User: The target is a GspH/FimT family protein from Rickettsiella.

Target sequence: MTLAFPVFKHLIVELRLFILTERISSTLDYARSEAIRRQHTVTICKSKDGKACSGSWNDGWIVLVSNSTLSLENATLLRVYSALSRGESLEWHGFRSDNYLQWHPDGSSSQNGRFIICIHSLSEKMIWFVKISQTGRGRIDKKNSKNADCNN

Starting minibinder: MEEEEIELTKEERKFAREVLEEYGGDILDELLDFLERPDAGSFSGFDFFDEEGNRKMYEEFRKFLKALLQVAKEKKQ

Structure prediction before any mutation:
Amino acid sequence: MTLAFPVFKHLIVELRLFILTERISSTLDYARSEAIRRQHTVTICKSKDGKACSGSWNDGWIVLVSNSTLSLENATLLRVYSALSRGESLEWHGFRSDNYLQWHPDGSSSQNGRFIICIHSLSEKMIWFVKISQTGRGRIDKKNSKNADCNN
Amino acid sequence: MEEEEIELTKEERKFAREVLEEYGGDILDELLDFLERPDAGSFSGFDFFDEEGNRKMYEEFRKFLKALLQVAKEKKQ
């Protein structure tokens, strides 16, 4: 077997980043679709216990549906996403909140923002963004993430 | 229908152990499972070569991940 070790280290890191980024993108698409389909506000928030908004994004996140943008007290849990693996980190930086984001029944987002998705392992660091506009759609940005940093 | 057994050099085994110090077998299983998906070709990490070179690199990378899992199973036994 002829192995190009430096290339394979890079490919492992990039593949992990791709998989995590797709997991986030899939969550965003699901949340938006559910908001439209149910005609209710859908929220994604960081969650440590898989039941309520808490902890860090690295601990996992949940998708909730509610009758109100302002209150999650009686929200229904739709999905739970488990904690990240070693060497992975995730942050959401939104205009209004770093703790959650929401979609309205028309599919629009409650705020602009970006996820910062990072793999730091095998002495390599790679970062992509997923940017959310008010249209509620996510877009992967690999170009403008080169100067970002992983802070977890 | 025999599983392919991958022979590793001493240097390759040393590198495999270094990777395994950071990754468990469950993470490597996830990566290999992804590479078996029909849509794995959308993964951008193979942009370094022409189409034939990328296909060969994909196959070599898949073999490498299997070799890591083989080493991981030997350590767990």

All structures and binding changes here are computed predictions, not measurements. What does L35R do in the binder?

Model: It is predicted to be neutral, so the starting design remains the incumbent. Leu35, in the binder's second helix, rests against target Leu15, whereas arginine finds no lasting partner. Binder Phe61 also loses target Leu11. Neither contact appears essential.

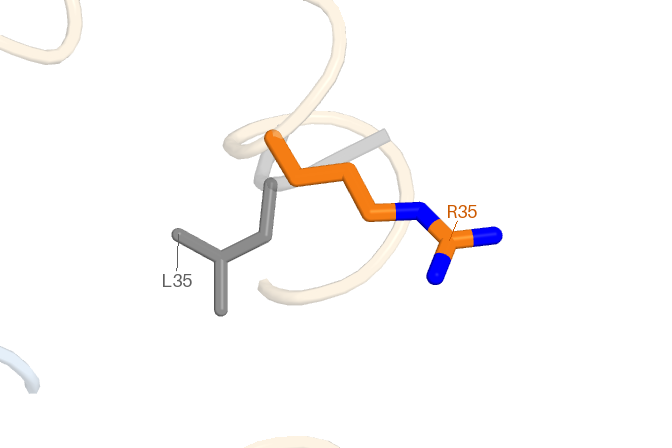
L35R, with the old binder overlaid on the new pose and the old side chain gray, the new orange; target residues would be blue, but none is near enough to draw. Dashes in these pictures mark polar contacts in a single prediction; the text goes by what most predictions agree on, which may be fewer bonds.

User: What about F46I, E60A and F61R together?

Model: Predicted binding is much weaker, and the design is dropped. Binder loop residue Phe46 normally meets target Leu11. In the third helix, Glu60 grazes target Met1 and Phe8, while Phe61 sits against target Phe8, Leu11 and Ile12. The new design has no reliable pose to inspect. A charge on that greasy patch is a plausible problem, but no swap can be blamed individually.

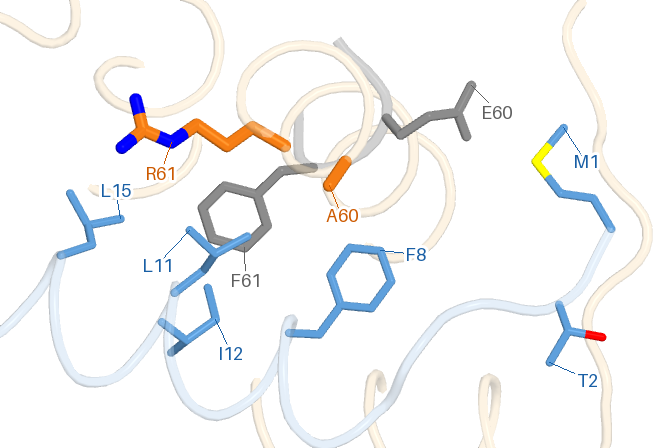
F61R and E60A, with target residues including Met1, Phe8, Leu11 and Ile12.

User: And F43M?

Model: Predicted affinity is about the same, and the incumbent stays. From a binder loop, Phe43 covers target Leu11, Glu14, Leu15 and Phe18. Methionine only brushes Leu15 and Phe18, so this flexible, nonpolar replacement seems tolerated despite its lighter contact.

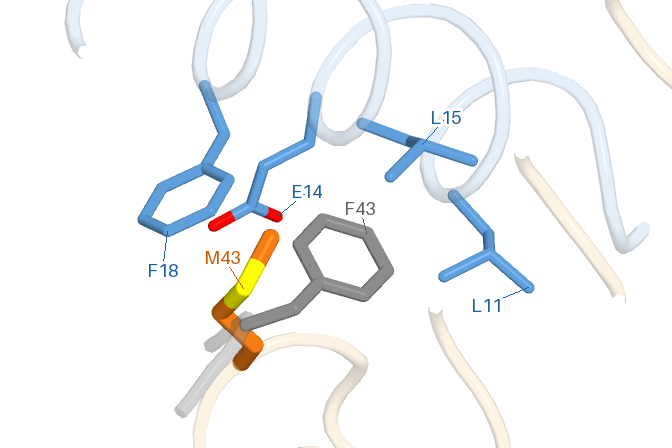
F43M beside target Leu11, Glu14, Leu15 and Phe18.

User: How does A16M fare?

Model: It is expected to enhance affinity greatly and becomes the incumbent. Ala16, in the binder's first helix, has no steady target contact, and methionine just reaches target Met1. Elsewhere, the backbone of binder Glu21 gains a hydrogen bond to target Arg86, and binder Glu30 forms a salt bridge with target Arg23, while binder Tyr23 loses its hydrogen bond to target Ser121. So light a touch hardly explains the gain; the longer side chain may help by adjusting how the binder sits.

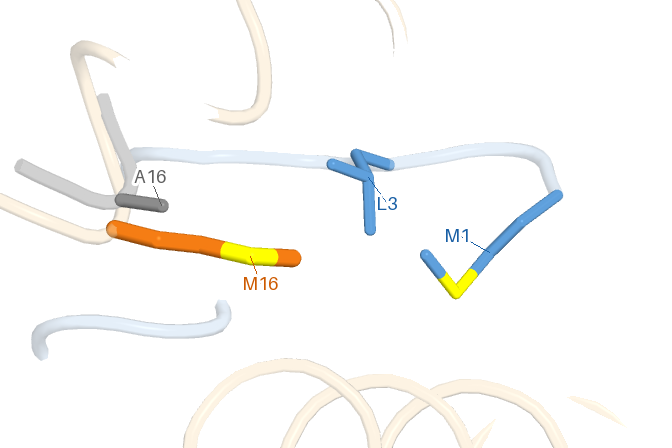
A16M near target Met1 and Leu3.

User: With Met16 in place, what does F43L do?

Model: It underperforms in silico and is not kept. Binder Phe43 lies against target Glu14, Leu15 and Phe18, but leucine only skims Phe18. Binder Ser44 picks up target Phe18, while binder Phe34 loses target Ile19. Since methionine is tolerated in the earlier background, reach or flexibility may matter more than an aromatic ring.

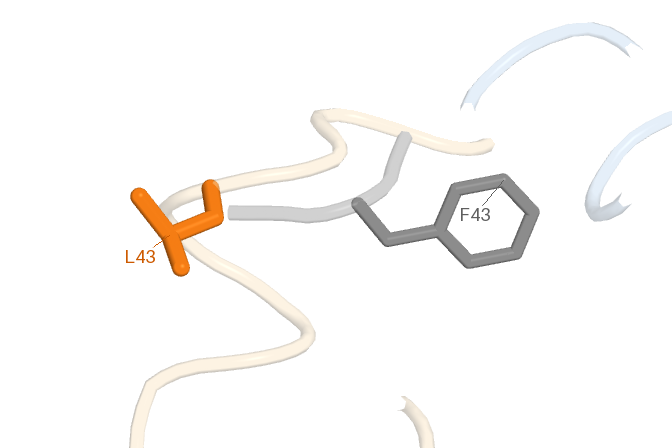
F43L, with the old binder overlaid on the new pose and no target residue near enough to draw.

User: What happens with E12V?

Model: The swap is predicted to be neutral, leaving the incumbent unchanged. In the binder's first helix, Glu12 leans on target Leu3, and valine leans on target Phe5 instead. Binder Phe15 gains target Phe8, and binder Tyr23 recovers its bond to target Ser121. The charge seems dispensable beside these nonpolar residues.

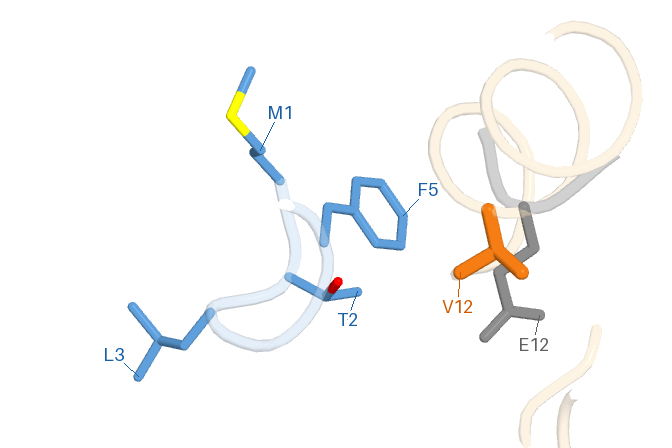
E12V with target Met1, Thr2, Leu3 and Phe5.

User: And A67H?

Model: Predicted binding is weaker, so Ala67 stays. This residue of the binder's third helix lightly touches target Met1, while histidine holds no steady contact. Binder Phe15, Tyr23 and Leu65 gain contacts with target Phe8, Ser121 and Ile12, respectively, so the contacts do not readily explain the decline.

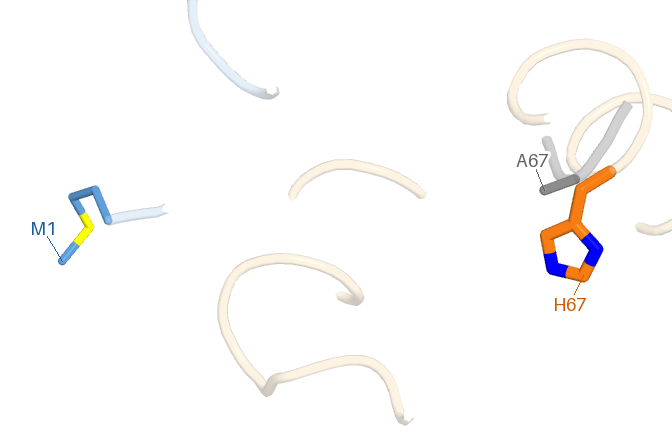
A67H near target Met1.

User: What does F64L do?

Model: It is expected to reduce affinity sharply and is set aside. Phe64, in the binder's third helix, spans target Leu3, Phe8 and Ile12; leucine keeps only the latter two. The pose shifts, and although binder Tyr23 regains target Ser121, binder Glu21 loses its bond to target Arg86 and binder Glu30 its salt bridges to target Arg16 and Arg23. The broad ring probably helps seat the whole binder.

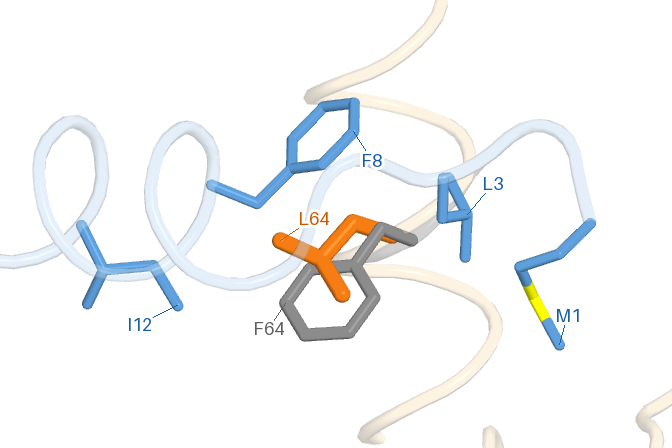
F64L among target Met1, Leu3, Phe8 and Ile12.

User: How about E12G?

Model: This swap is predicted to be deleterious, and the incumbent holds. Binder Glu12's contact with target Leu3 gives way to a faint one with target Phe5. Binder Glu21 loses its bond to target Arg86, though new contacts include a salt bridge from binder Glu18 to target Lys9. Given that valine is tolerated, glycine may offer too little surface or loosen the helix.

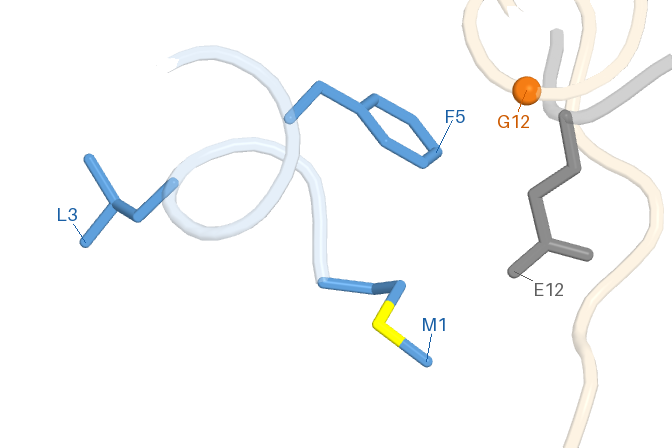
E12G with target Met1, Leu3 and Phe5.

User: What about combining E22D, Y23S and L31F?

Model: The design underperforms in silico and is not carried forward. In the binder's first helix, Asp22 keeps Glu22's hydrogen bond to the backbone of target Leu122 and adds one to target Ser121. Tyr23 lies against target Ile12, Arg16, Ser121 and Leu122, whereas serine merely grazes target Arg16, Ser85 and Arg86. In the second helix, Phe31 retains target Leu15 but loses Leu31's contact with target Arg16. Binder Glu30, Phe34 and Leu35 also each lose a contact. Thinner packing may be responsible, but the swaps' effects cannot be separated here.

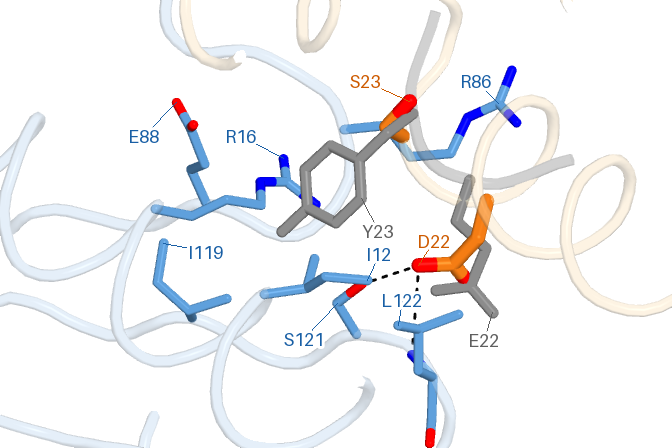
Y23S and E22D, with target residues including Arg16, Arg86, Ser121 and Leu122.

User: And Y23N alone?

Model: Predicted binding is stronger, making this the new incumbent. Asparagine trades the binder tyrosine's broad packing for hydrogen bonds to target Arg16 and Ser121. Binder Ile27 gains target Ser85, while binder Glu30 loses its salt bridge to target Arg16. A compact amide, able to both donate and accept hydrogen bonds, seems to suit this polar spot.

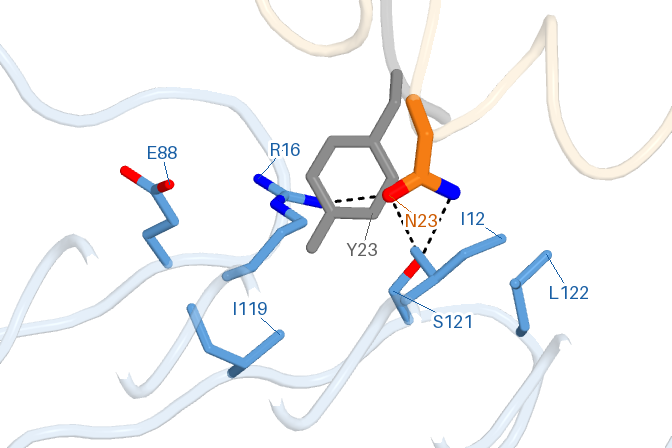
Y23N, with target residues including Ile12, Arg16, Ser121 and Leu122.

User: What does P38L do?

Model: It is predicted to be strongly deleterious, so Pro38 stays. Neither residue makes steady target contact from this binder loop. However, binder Phe43 loses target Glu14 and Leu15, and binder Phe46 takes up both, along with target Phe18. Binder Asn23 also loses its bond to target Ser121. Proline's rigidity may keep the loop's aromatic rings in position.

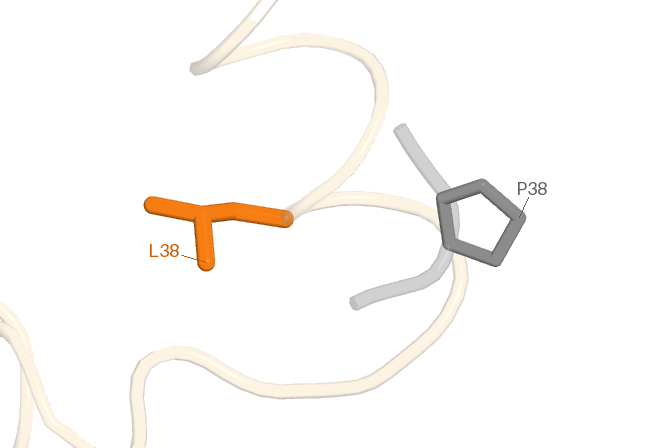
P38L, with the old binder overlaid on the new pose and no target residue near enough to draw.

User: How do K14A, L35V and M57L fare together?

Model: The design outperforms the incumbent in silico, and all three swaps carry forward. Position 14, in the binder's first helix, has no steady target contact either way. Val35 touches target Leu15 more lightly than Leu35 does. In the third helix, Leu57 keeps Met57's contacts with target Val7 and Leu11 but gives up target Phe8. These contacts do not explain the gain, and no single swap can take the credit.

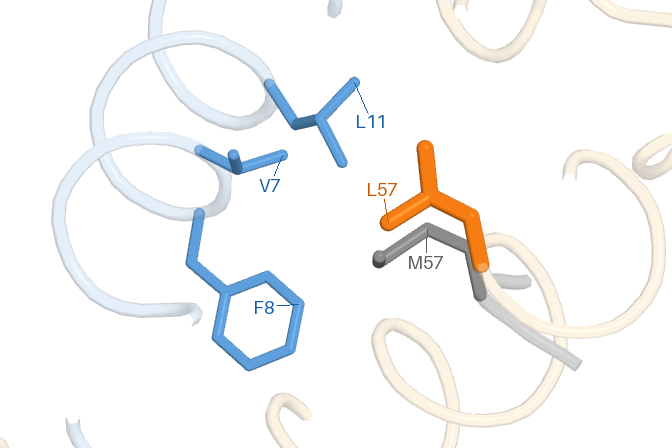
M57L beside target Val7, Phe8 and Leu11.

User: What happens with E22S?

Model: Predicted affinity falls steeply, and the swap is rejected. Binder Glu22 hydrogen-bonds to target Ser121 and the backbone of target Leu122. Serine only brushes those residues and target Arg16, though binder Asn23 now rests against that arginine. Serine is probably too short to replace the carboxylate's bonds to this part of the target.

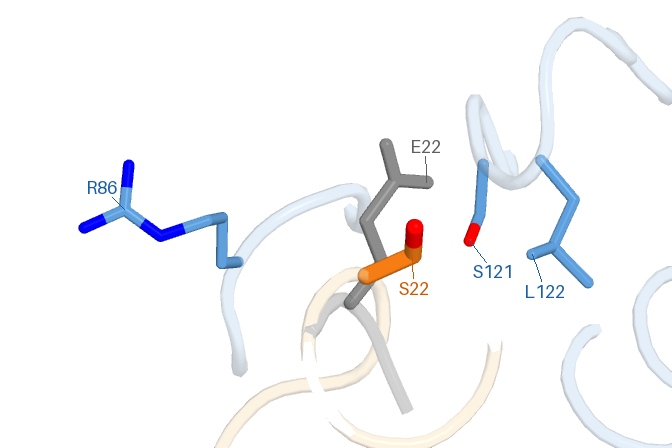
E22S with target Arg86, Ser121 and Leu122.

User: And E30F?

Model: It is expected to reduce affinity substantially, so Glu30 remains. From the binder's second helix, the glutamate lies against target Ile19 and pairs with target Arg23, despite the nearby like charge of target Glu88. Phenylalanine makes no lasting contact. Binder Glu18 and Val19 gain target Leu122 and Ile12, respectively, but the salt bridge and lost packing seem to be worth more.

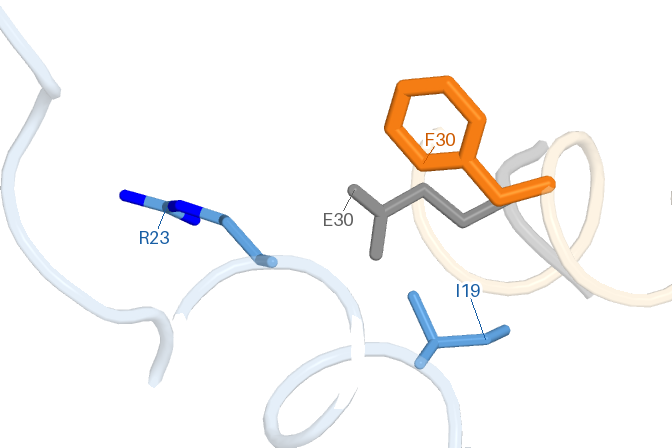
E30F near target Ile19 and Arg23.

User: What about L31F by itself?

Model: Predicted binding is far weaker, and the incumbent stands. Binder Leu31 contacts target Leu15, and phenylalanine adds target Ile12. Binder Phe15, Glu18 and Val19 gain contacts too, while binder Ile27 loses target Ser85. The extra contacts suggest no clear cause, though the ring may crowd the interface. That would also fit the earlier combination containing L31F.

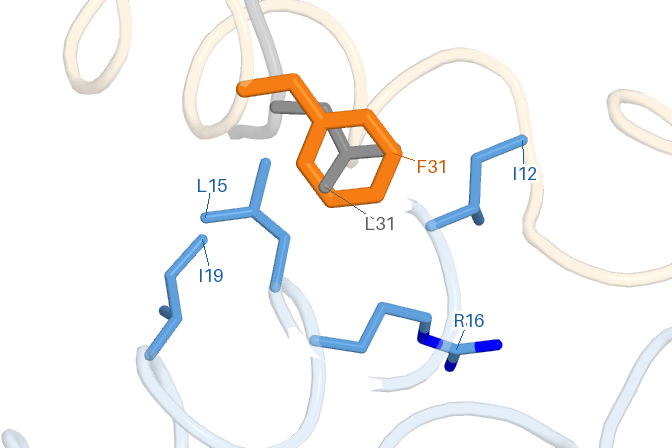
L31F among target Ile12, Leu15, Arg16 and Ile19.

User: Which design is best overall?

Model: The one carrying K14A, A16M, Y23N, L35V and M57L. Its predicted binding is much stronger than the starting design's, and its interface is modelled with confidence.

Final sequence: MEEEEIELTKEERAFMREVLEENGGDILDELLDFVERPDAGSFSGFDFFDEEGNRKLYEEFRKFLKALLQVAKEKKQ

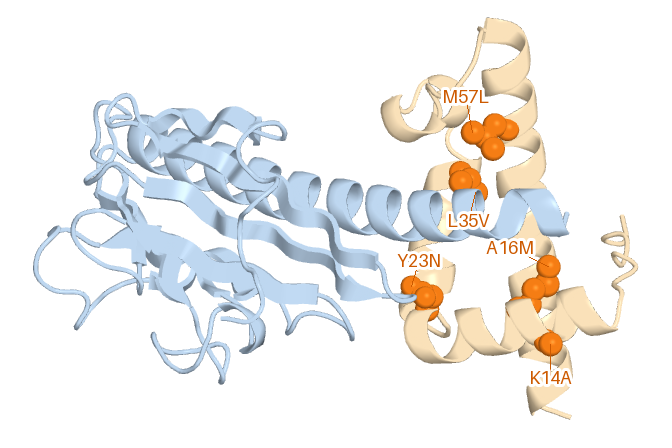
The final complex, with the target pale blue, the binder pale orange and side chains that differ from the start as orange spheres.

User: What does this target want from a binder?

Model: The predictions favor nonpolar cover along the target's helical stretch of Phe8, Leu11, Ile12, Leu15, Phe18 and Ile19. Binder Phe34, Phe43, Phe46, Leu57, Phe61 and Phe64 supply much of it. Position 64 prefers the large ring, 43 tolerates methionine, and 31 prefers leucine to phenylalanine.

Around that patch, they favor specific polar partners: binder Glu22 for target Ser121 and the Leu122 backbone, binder Asn23 for target Arg16 and Ser121, and binder Glu30 for target Arg23. Binder Met16 and Pro38 also matter, probably through positioning, while binder positions 12 and 35 allow some variety.

In the binder, the predictions argue against glycine at 12, serine at 22, phenylalanine at 30 or 31, histidine at 67, and leucine at 38, 43 or 64.